The starting design was an antibody Fv modelled against a UPF0033 domain-containing protein from Shewanellaceae, with its heavy chain lying across the target's helices and an adjoining loop, and its light chain mostly meeting nearby loops.

Target sequence: MIIIDLTAYSCPYPLVQTKLNLKQLAVGDKMQLLLSDPGSRQDVPAYLKKTAYPFEIIDDNAQLLSIIVSVI

Starting design: VH: QVQLQQSGAELAKPGASVNLSCKASGYNFAIHYLHWVKQRPGQGLEWIGYILADVDLTSYNQQFKDKATLTADKSSSTAYMQLSRLTYEDSSVYYCAREGSEDRYGIQGMDVWGTGTTVTVSS VL: DVLMTQIPLSLPVSLGDQASISCRSSQNLLDSNGNTYLEWYLQKPGQSPKLLIYKASNRFSGVPDRFSGSGSGTDFTLKISRVEAEDLGVYYCFQPFQTPYTFGSGTKLEIK

Predicted complex (target, then binder):
């Protein structure tokens, strides 16, 4: 499982990277995303819901949002 | 050079709909947020929402969620806002604005604005 | 929603004066990376708004150095060190921190 640390970046970069990585991973793969930017913390989950990618929130605190996304 | 070209003035009757356009040039349209902003005559600015065309993701001010519909066409680099069920309160100038983001580290604000589209709702 | 309060609503000045415009947010605009999500815009009569300041204190490219932004947390200030005639218009603060994004009510800079 790959870990993609996007905590240093601001929207829209983390969202665009999420899309690109999902397209490059194989069905059955998982990736972990680390997000800090308020826009990205809102928009990345919104995108995943819109596109029906399953994801699980691992950690959600003042410093970051950590989620695991499954490629289906 | 970066430009946003907005469609011409609209005159409409109450209850109608209008479609406003905002054509982008000089930058990668799909990967920049594009905002829409309302300004009533002699009044301040109200944020309507944004669209990110690359992923077809929208966010709306709740006050406009039943009024405005944001779409984009990546192939023509054009953003659209449909205003529905027009009332006299919708008479305003509507701006589109690009959010600047030249790298992965920074939002630079709404750095390029269209010239605005005036919508007049009159019986 | 984040409420943005601007003071004053109208600011008459003479050319060459220093001007100071205040903006207060109803909540902290600072993220965990130390970025403060506060912007300043100027709308000159008959024109679209133009970006002056982003991230509270960064001048946008091409903005004269007589404009400076300061503040953190919830209290922000835009200063114009020597007002020129071209500075006439309405100044707005704006928070792109939490949706819905919100503008302040505006401060009209009037030259006497």
């Amino acid at each position: 499982m790959i870990i993609i640390d996007l905590t240093a970046y601001s929207c829209p970069y983390p969202l665009v990277q999420t899309k690109l990585n999902l397209k490059q991973l194989a069905v059955g793969d998982k990736m972990q995303l680390l997000l800090s930017d308020p826009g990205s913390r809102q928009d990345v989950p919104a995108y995943l819901k819109k596109t029906a990618y399953p994801f699980e929130i691992i950690d959600d605190n003042a410093q970051l949002l950590s989620i695991i996304v499954s490629v289906i | 050079q970066v430009q946003l070209q907005q469609s011409g003035a609209e005159l409409a009757k109450p209850g109608a709909s209008v479609n406003l356009s905002c054509k982008a040039s000089g930058y990668n349209f799909a990967i920049h947020y594009l905002h829409w902003v309302k300004q009533r005559p002699g009044q301040g600015l109200e944020w309507i929402g944004y669209i990110l065309a690359d992923v077809d993701l929208t966010s709306y001010n709740q006050q406009f969620k039943d009024k405005a519909t944001l779409t984009a066409d990546k192939s023509s680099s054009t953003a659209y806002m449909q205003l529905s069920r027009l009332t006299y309160e919708d008479s305003s100038v509507y701006y589109c604005a690009r959010e600047g983001s030249e790298d992965r580290y920074g939002i630079q604000g709404m750095d390029v604005w269209g010239t605005g589209t005036t919508v007049t709702v009159s019986s | 929603d984040v409420l943005m309060t601007q003071i004053p609503l109208s600011l008459p000045v003479s050319l060459g004066d220093q001007a100071s415009i205040s903006c207060r947010s109803s909540q902290n605009l600072l993220d965990s990376n130390g970025n403060t999500y506060l912007e300043w815009y100027l709308q000159k009569p008959g024109q679209s708004p133009k970006l002056l300041i982003y991230k509270a204190s960064n001048r946008f490219s091409g903005v004269p150095d007589r404009f400076s932004g300061s503040g953190s947390g919830t209290d922000f200030t835009l200063k114009i060190s020597r007002v020129e005639a071209e500075d006439l218009g309405v100044y707005y603060c704006f928070q792109p921190f939490q949706t819905p994004y919100t503008f302040g009510s505006g401060t009209k800079l009037e030259i006497k």

Residues are numbered sequentially along each chain, not by an antibody scheme. Heavy-chain Y33, L52 and V55 covered a hydrophobic patch formed by target C11, P12, L15 and Y47, while heavy-chain Y33 and Y50 both hydrogen-bonded to target D43. Heavy-chain D54 and D56 formed salt bridges with target K19 and K50, respectively, and CDR-H3 lay along target Y9, C11 and Y13. The light chain gathered around target P38 and reached out to target Q42 and Q63.

All structures here were computer-generated, and the effects on binding were predicted from those interfaces rather than measured. Each mutant was built on, and compared with, the best design up to that point, called the parent sequence.

The first mutant, heavy-chain R104M + light-chain N33T, was disfavored by the calculation. In the parent sequence, the arginine had rested against target Y9 and Y13, and the asparagine had hydrogen-bonded to the backbone of target T7. Methionine lacks the positive charge that suits aromatic rings, and threonine has less reach than asparagine. Either could have mattered, but the mutant could not be placed reliably, and both edits were dropped.

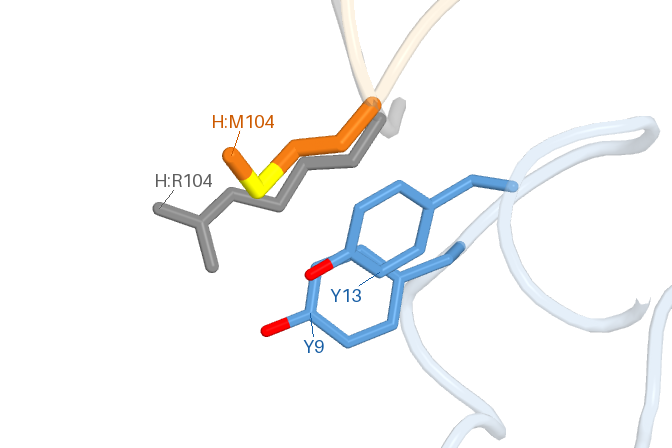
Heavy-chain R104M is shown beside target Y9 and Y13, with the old side chain in gray, the new one in orange and the target residues in blue. Throughout, dashed lines are the polar contacts of just the one model drawn; some don't hold up in repeat predictions, and the text doesn't count them.

Heavy-chain Y33L came out behind in the prediction. This CDR-H1 tyrosine had done two jobs, contacting target C11 and P12 while hydrogen-bonding to target D43. The mutant's position on the target was uncertain, but leucine offers neither a flat ring nor a hydroxyl, so hydrophobicity alone was probably not enough here.

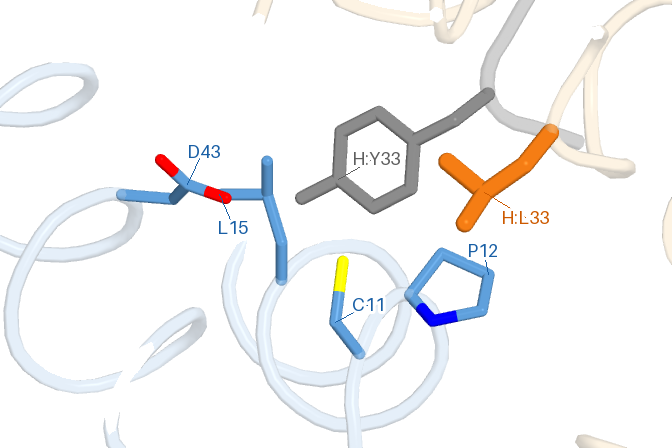
Heavy-chain Y33L is shown with target C11, P12, L15 and D43.

Heavy-chain D54S, in CDR-H2, was predicted to destabilize the complex. The aspartate had lain against target K19, holding it through a salt bridge and a backbone hydrogen bond. Serine could in principle keep the backbone bond, but it cannot complement the lysine's charge. That loss was the likeliest explanation, although there was no dependable model of the mutant to confirm it.

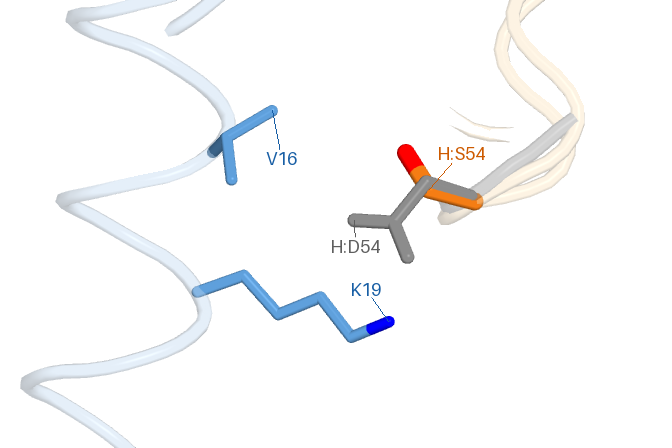
Heavy-chain D54S is overlaid on the earlier design's pose, near target V16 and K19.

The calculation disfavored heavy-chain Y50L. The tyrosine had leaned on target D43 and hydrogen-bonded to it, whereas leucine has nothing polar to offer a carboxylate. The mutant's binding geometry was unresolved, so it remained an inference that the acid had lost a useful partner.

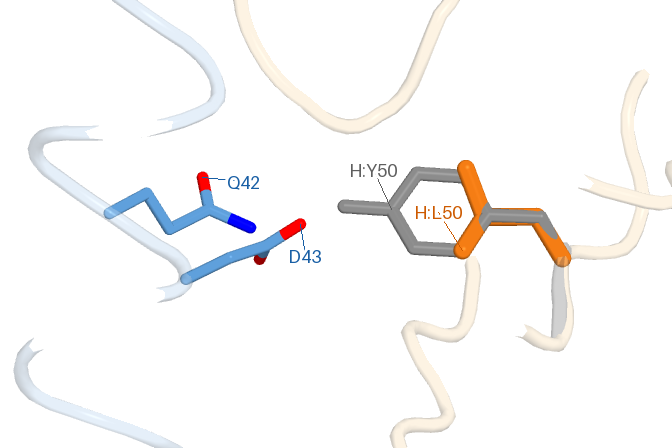
Heavy-chain Y50L is superimposed on the earlier design's pose, with target Q42 and D43.

Heavy-chain Y50R + I107T came out ahead in the prediction and became the parent sequence. The arginine replaced the tyrosine's hydrogen bond to target D43 with a salt bridge. In CDR-H3, the isoleucine's contact with target C11 gave way to a threonine that only grazed target S10. The new charge pair was the more obvious explanation, and with the leucine result it suggested that heavy-chain position 50 needed a partner for the acid. The two edits were never separated, however, so neither could take the credit alone.

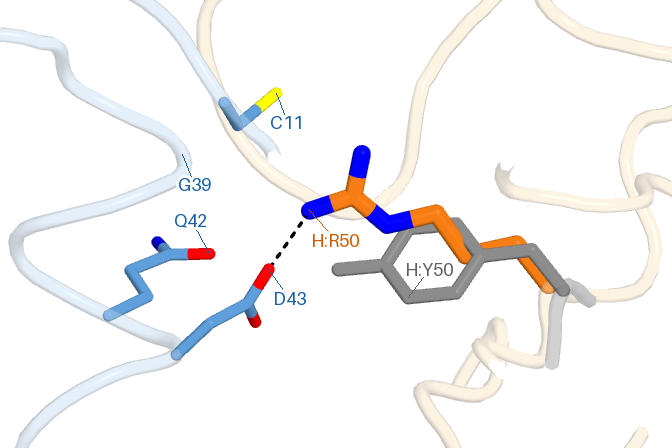
Heavy-chain Y50R is shown among target C11, G39, Q42 and D43.

Against this new parent sequence, heavy-chain D56W + R104D fell behind in the prediction. The tryptophan made a backbone hydrogen bond to target K50 but could not reproduce the old salt bridge. The aspartate at heavy-chain position 104 still touched target Y13, but lost the arginine's contact with target Y9 and its main-chain hydrogen bond with target S10. A short acid probably covered the two tyrosines less well, though the cost could have arisen at either site.

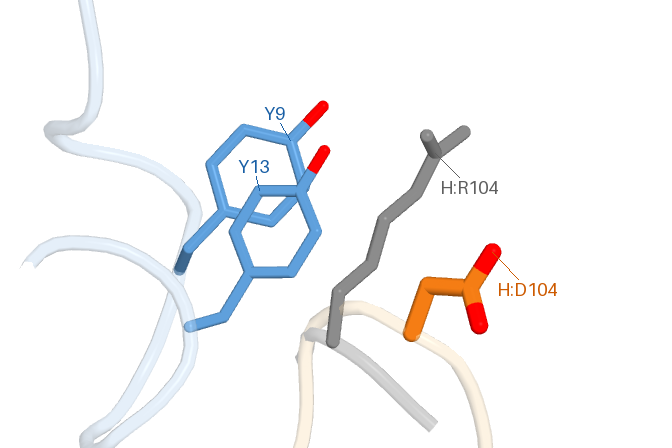
Heavy-chain R104D appears with target Y9 and Y13.

Heavy-chain L57R was strongly disfavored by the calculation. The leucine had nestled against target D43, A46 and Y47, along one face of a helix. No trustworthy placement emerged for the mutant. Despite the nearby acid, a long, charged side chain was probably hard to accommodate on this partly hydrophobic surface, especially with heavy-chain R50 already pairing with target D43.

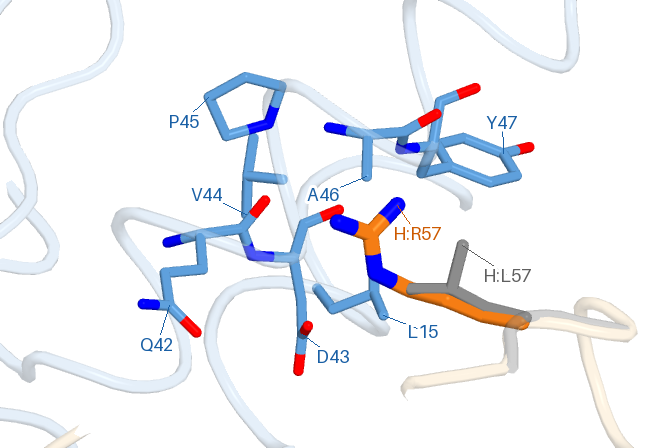
Heavy-chain L57R is laid onto the earlier design's pose, with target L15 and the stretch from Q42 to Y47.

Light-chain Y37P + T99R was predicted to destabilize the complex. The arginine kept the threonine's hydrogen bond to target Q42 and added a salt bridge to target D43. The proline, however, made no lasting contact where the tyrosine had bonded to target D37 and rested on target P38. Nearby, light-chain S32 exchanged its contacts with target Q63 for a bond to the backbone of target S36, and light-chain N33 let go of target T7. Proline may have distorted CDR-L1, but the arginine could not be cleared of blame.

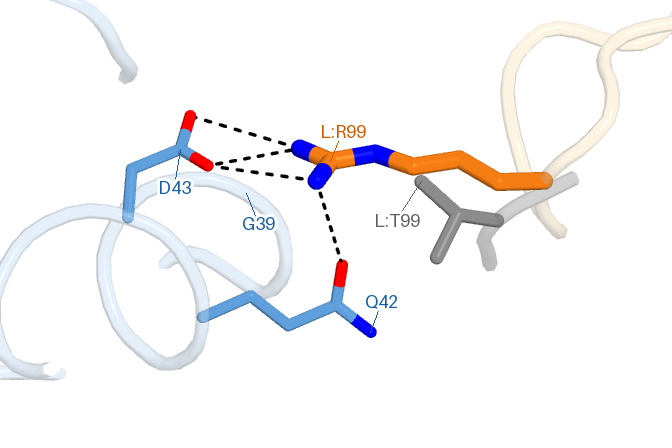
Light-chain T99R is shown with target G39, Q42 and D43.

Heavy-chain I31L was favored by the calculation and was carried forward. The isoleucine had only brushed target P12 and V16, whereas the leucine settled against V16. These side chains have the same volume, so moving the branch point one carbon outward apparently gave CDR-H1 a better fit to the hydrophobic side of the helix.

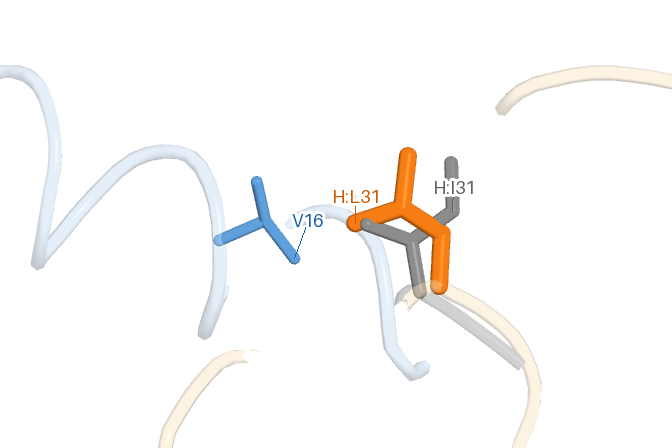
Heavy-chain I31L is shown next to target V16.

Heavy-chain L52I + D56S came out about level in the prediction, and the parent sequence was retained. The isoleucine kept the leucine's contact with target P12 but lost target L15, which heavy-chain L57 picked up. The serine preserved the backbone hydrogen bond to target K50 without the salt bridge. Unless the edits offset each other, this charge pair seemed less important than the one at target K19.

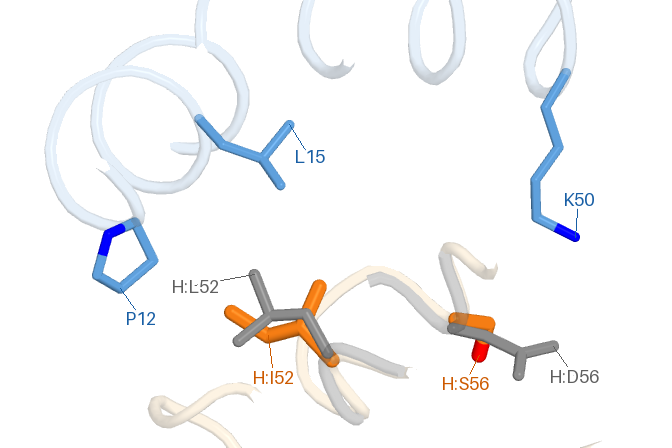
Heavy-chain L52I + D56S is shown with target P12, L15 and K50.

The calculation had no real preference between light-chain Y37H + F97L and the parent sequence, so neither edit was kept. The histidine gave up the tyrosine's contacts with target D37 and P38, while the leucine stayed against P38 as the phenylalanine had. Light-chain N33 gained a hydrogen bond to target S36, light-chain S32 lost its bond to target Q63, and heavy-chain L57 slipped off target Y47. The light-chain side of the interface seemed able to trade contacts at little net cost.

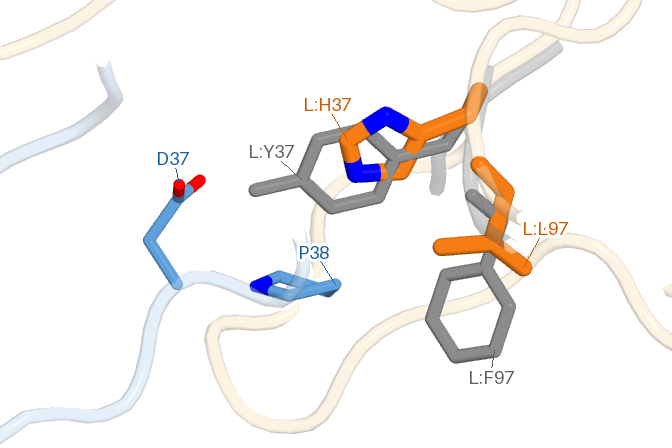
Light-chain Y37H + F97L appears beside target D37 and P38.

Heavy-chain L57F left the predicted stability essentially unchanged and was not adopted. The ring maintained the leucine's contacts with target D43, A46 and Y47 and also reached target L15. Light-chain F97 and T99 gained backbone hydrogen bonds to target Q42, but heavy-chain D56 lost its salt bridge to target K50. Set beside the arginine mutant, this suggested that the site tolerated hydrophobic bulk much more readily than positive charge.

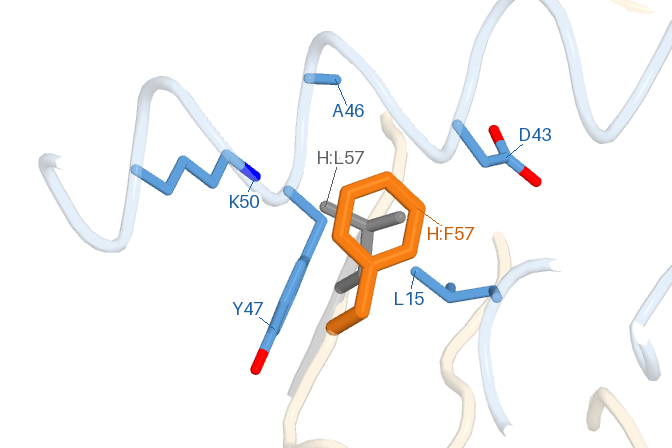
Heavy-chain L57F is shown among target L15, D43, A46, Y47 and K50.

Heavy-chain G106T was predicted to stabilize the complex by a large margin, and it entered the parent sequence. The glycine had made no persistent contact, and the threonine itself only skimmed target S10. The difference appeared next door, where heavy-chain T107 gained backbone and side-chain hydrogen bonds to target S10 and a bond to the backbone of target C11. Replacing a flexible glycine with a beta-branched residue plausibly held CDR-H3 in a shape that let its neighbor engage the target loop.

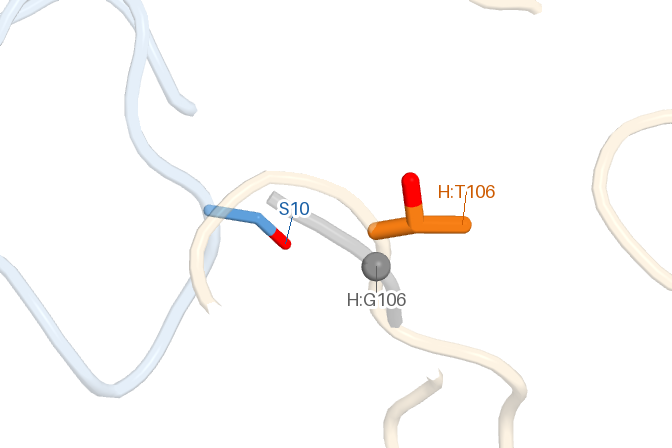
Heavy-chain G106T is shown near target S10.

Light-chain Y37L was neither favored nor disfavored by the calculation, and the tyrosine stayed. Leucine preserved the contact with target P38 while giving up the hydrogen bond to target D37. As with the histidine mutant, that bond appeared dispensable, so its loss was unlikely to explain the earlier result with proline.

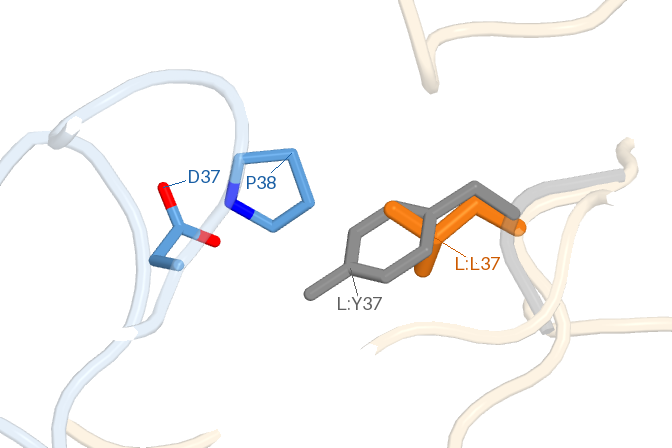
Light-chain Y37L is shown with target D37 and P38.

Heavy-chain D54E + light-chain S32G came out ahead in the prediction, and both edits were kept. The glutamate retained the salt bridge and backbone hydrogen bond to target K19. The glycine exchanged the serine's contacts with target Q63 for a main-chain hydrogen bond with target A62. Elsewhere, heavy-chain Y105 gained a backbone bond to target S10 and light-chain N33 bonded to target S36, although heavy-chain framework residue K74 now sat near the like-charged target K19. A longer acid or a more pliable CDR-L1 might have helped, but the pair did not reveal which.

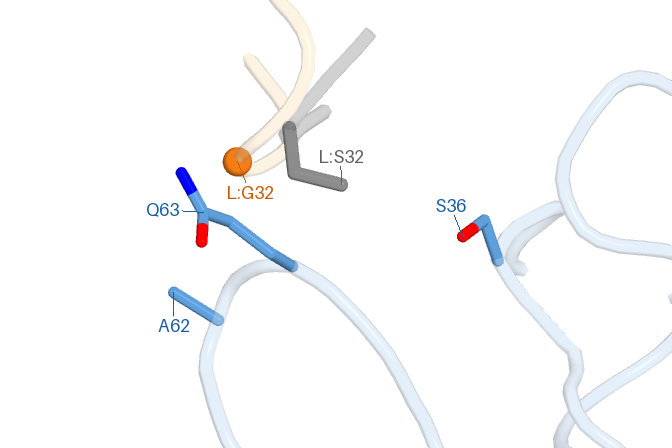
Light-chain S32G is shown with target S36, A62 and Q63.

That mutant was the best design overall, far ahead of the start in the prediction. It carried heavy-chain I31L + Y50R + D54E + G106T + I107T and light-chain S32G.

Final design: VH: QVQLQQSGAELAKPGASVNLSCKASGYNFALHYLHWVKQRPGQGLEWIGRILAEVDLTSYNQQFKDKATLTADKSSSTAYMQLSRLTYEDSSVYYCAREGSEDRYTTQGMDVWGTGTTVTVSS VL: DVLMTQIPLSLPVSLGDQASISCRSSQNLLDGNGNTYLEWYLQKPGQSPKLLIYKASNRFSGVPDRFSGSGSGTDFTLKISRVEAEDLGVYYCFQPFQTPYTFGSGTKLEIK

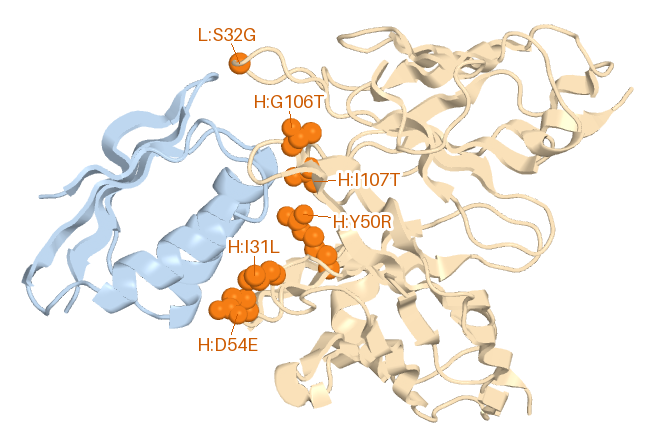
The whole final complex is shown with the target in pale blue, the binder in pale orange and the side chains that differ from the start as orange spheres.

Against this target, the predictions favored a hydrophobic heavy-chain surface bordered by well-placed polar partners. That meant leucine at heavy-chain position 31 against target V16, and nonpolar side chains at heavy-chain positions 52, 55 and 57 over target P12, L15, A46 and Y47. Target D43 was best served by heavy-chain Y33 and R50, and target K19 by an acid at heavy-chain position 54. In CDR-H3, the preferred arrangement kept R104 against the target's tyrosines and used threonines at 106 and 107 to hydrogen-bond with the loop around target S10. The light chain was more forgiving, accepting an aromatic residue or leucine against target P38, and the best design had glycine at its position 32.

The predictions argued against leucine in place of either partner of target D43, removing the acid facing target K19, and above all arginine at heavy-chain position 57. Replacing heavy-chain R104, or combining light-chain P37 with R99, also looked unfavorable, although that evidence came only from paired edits.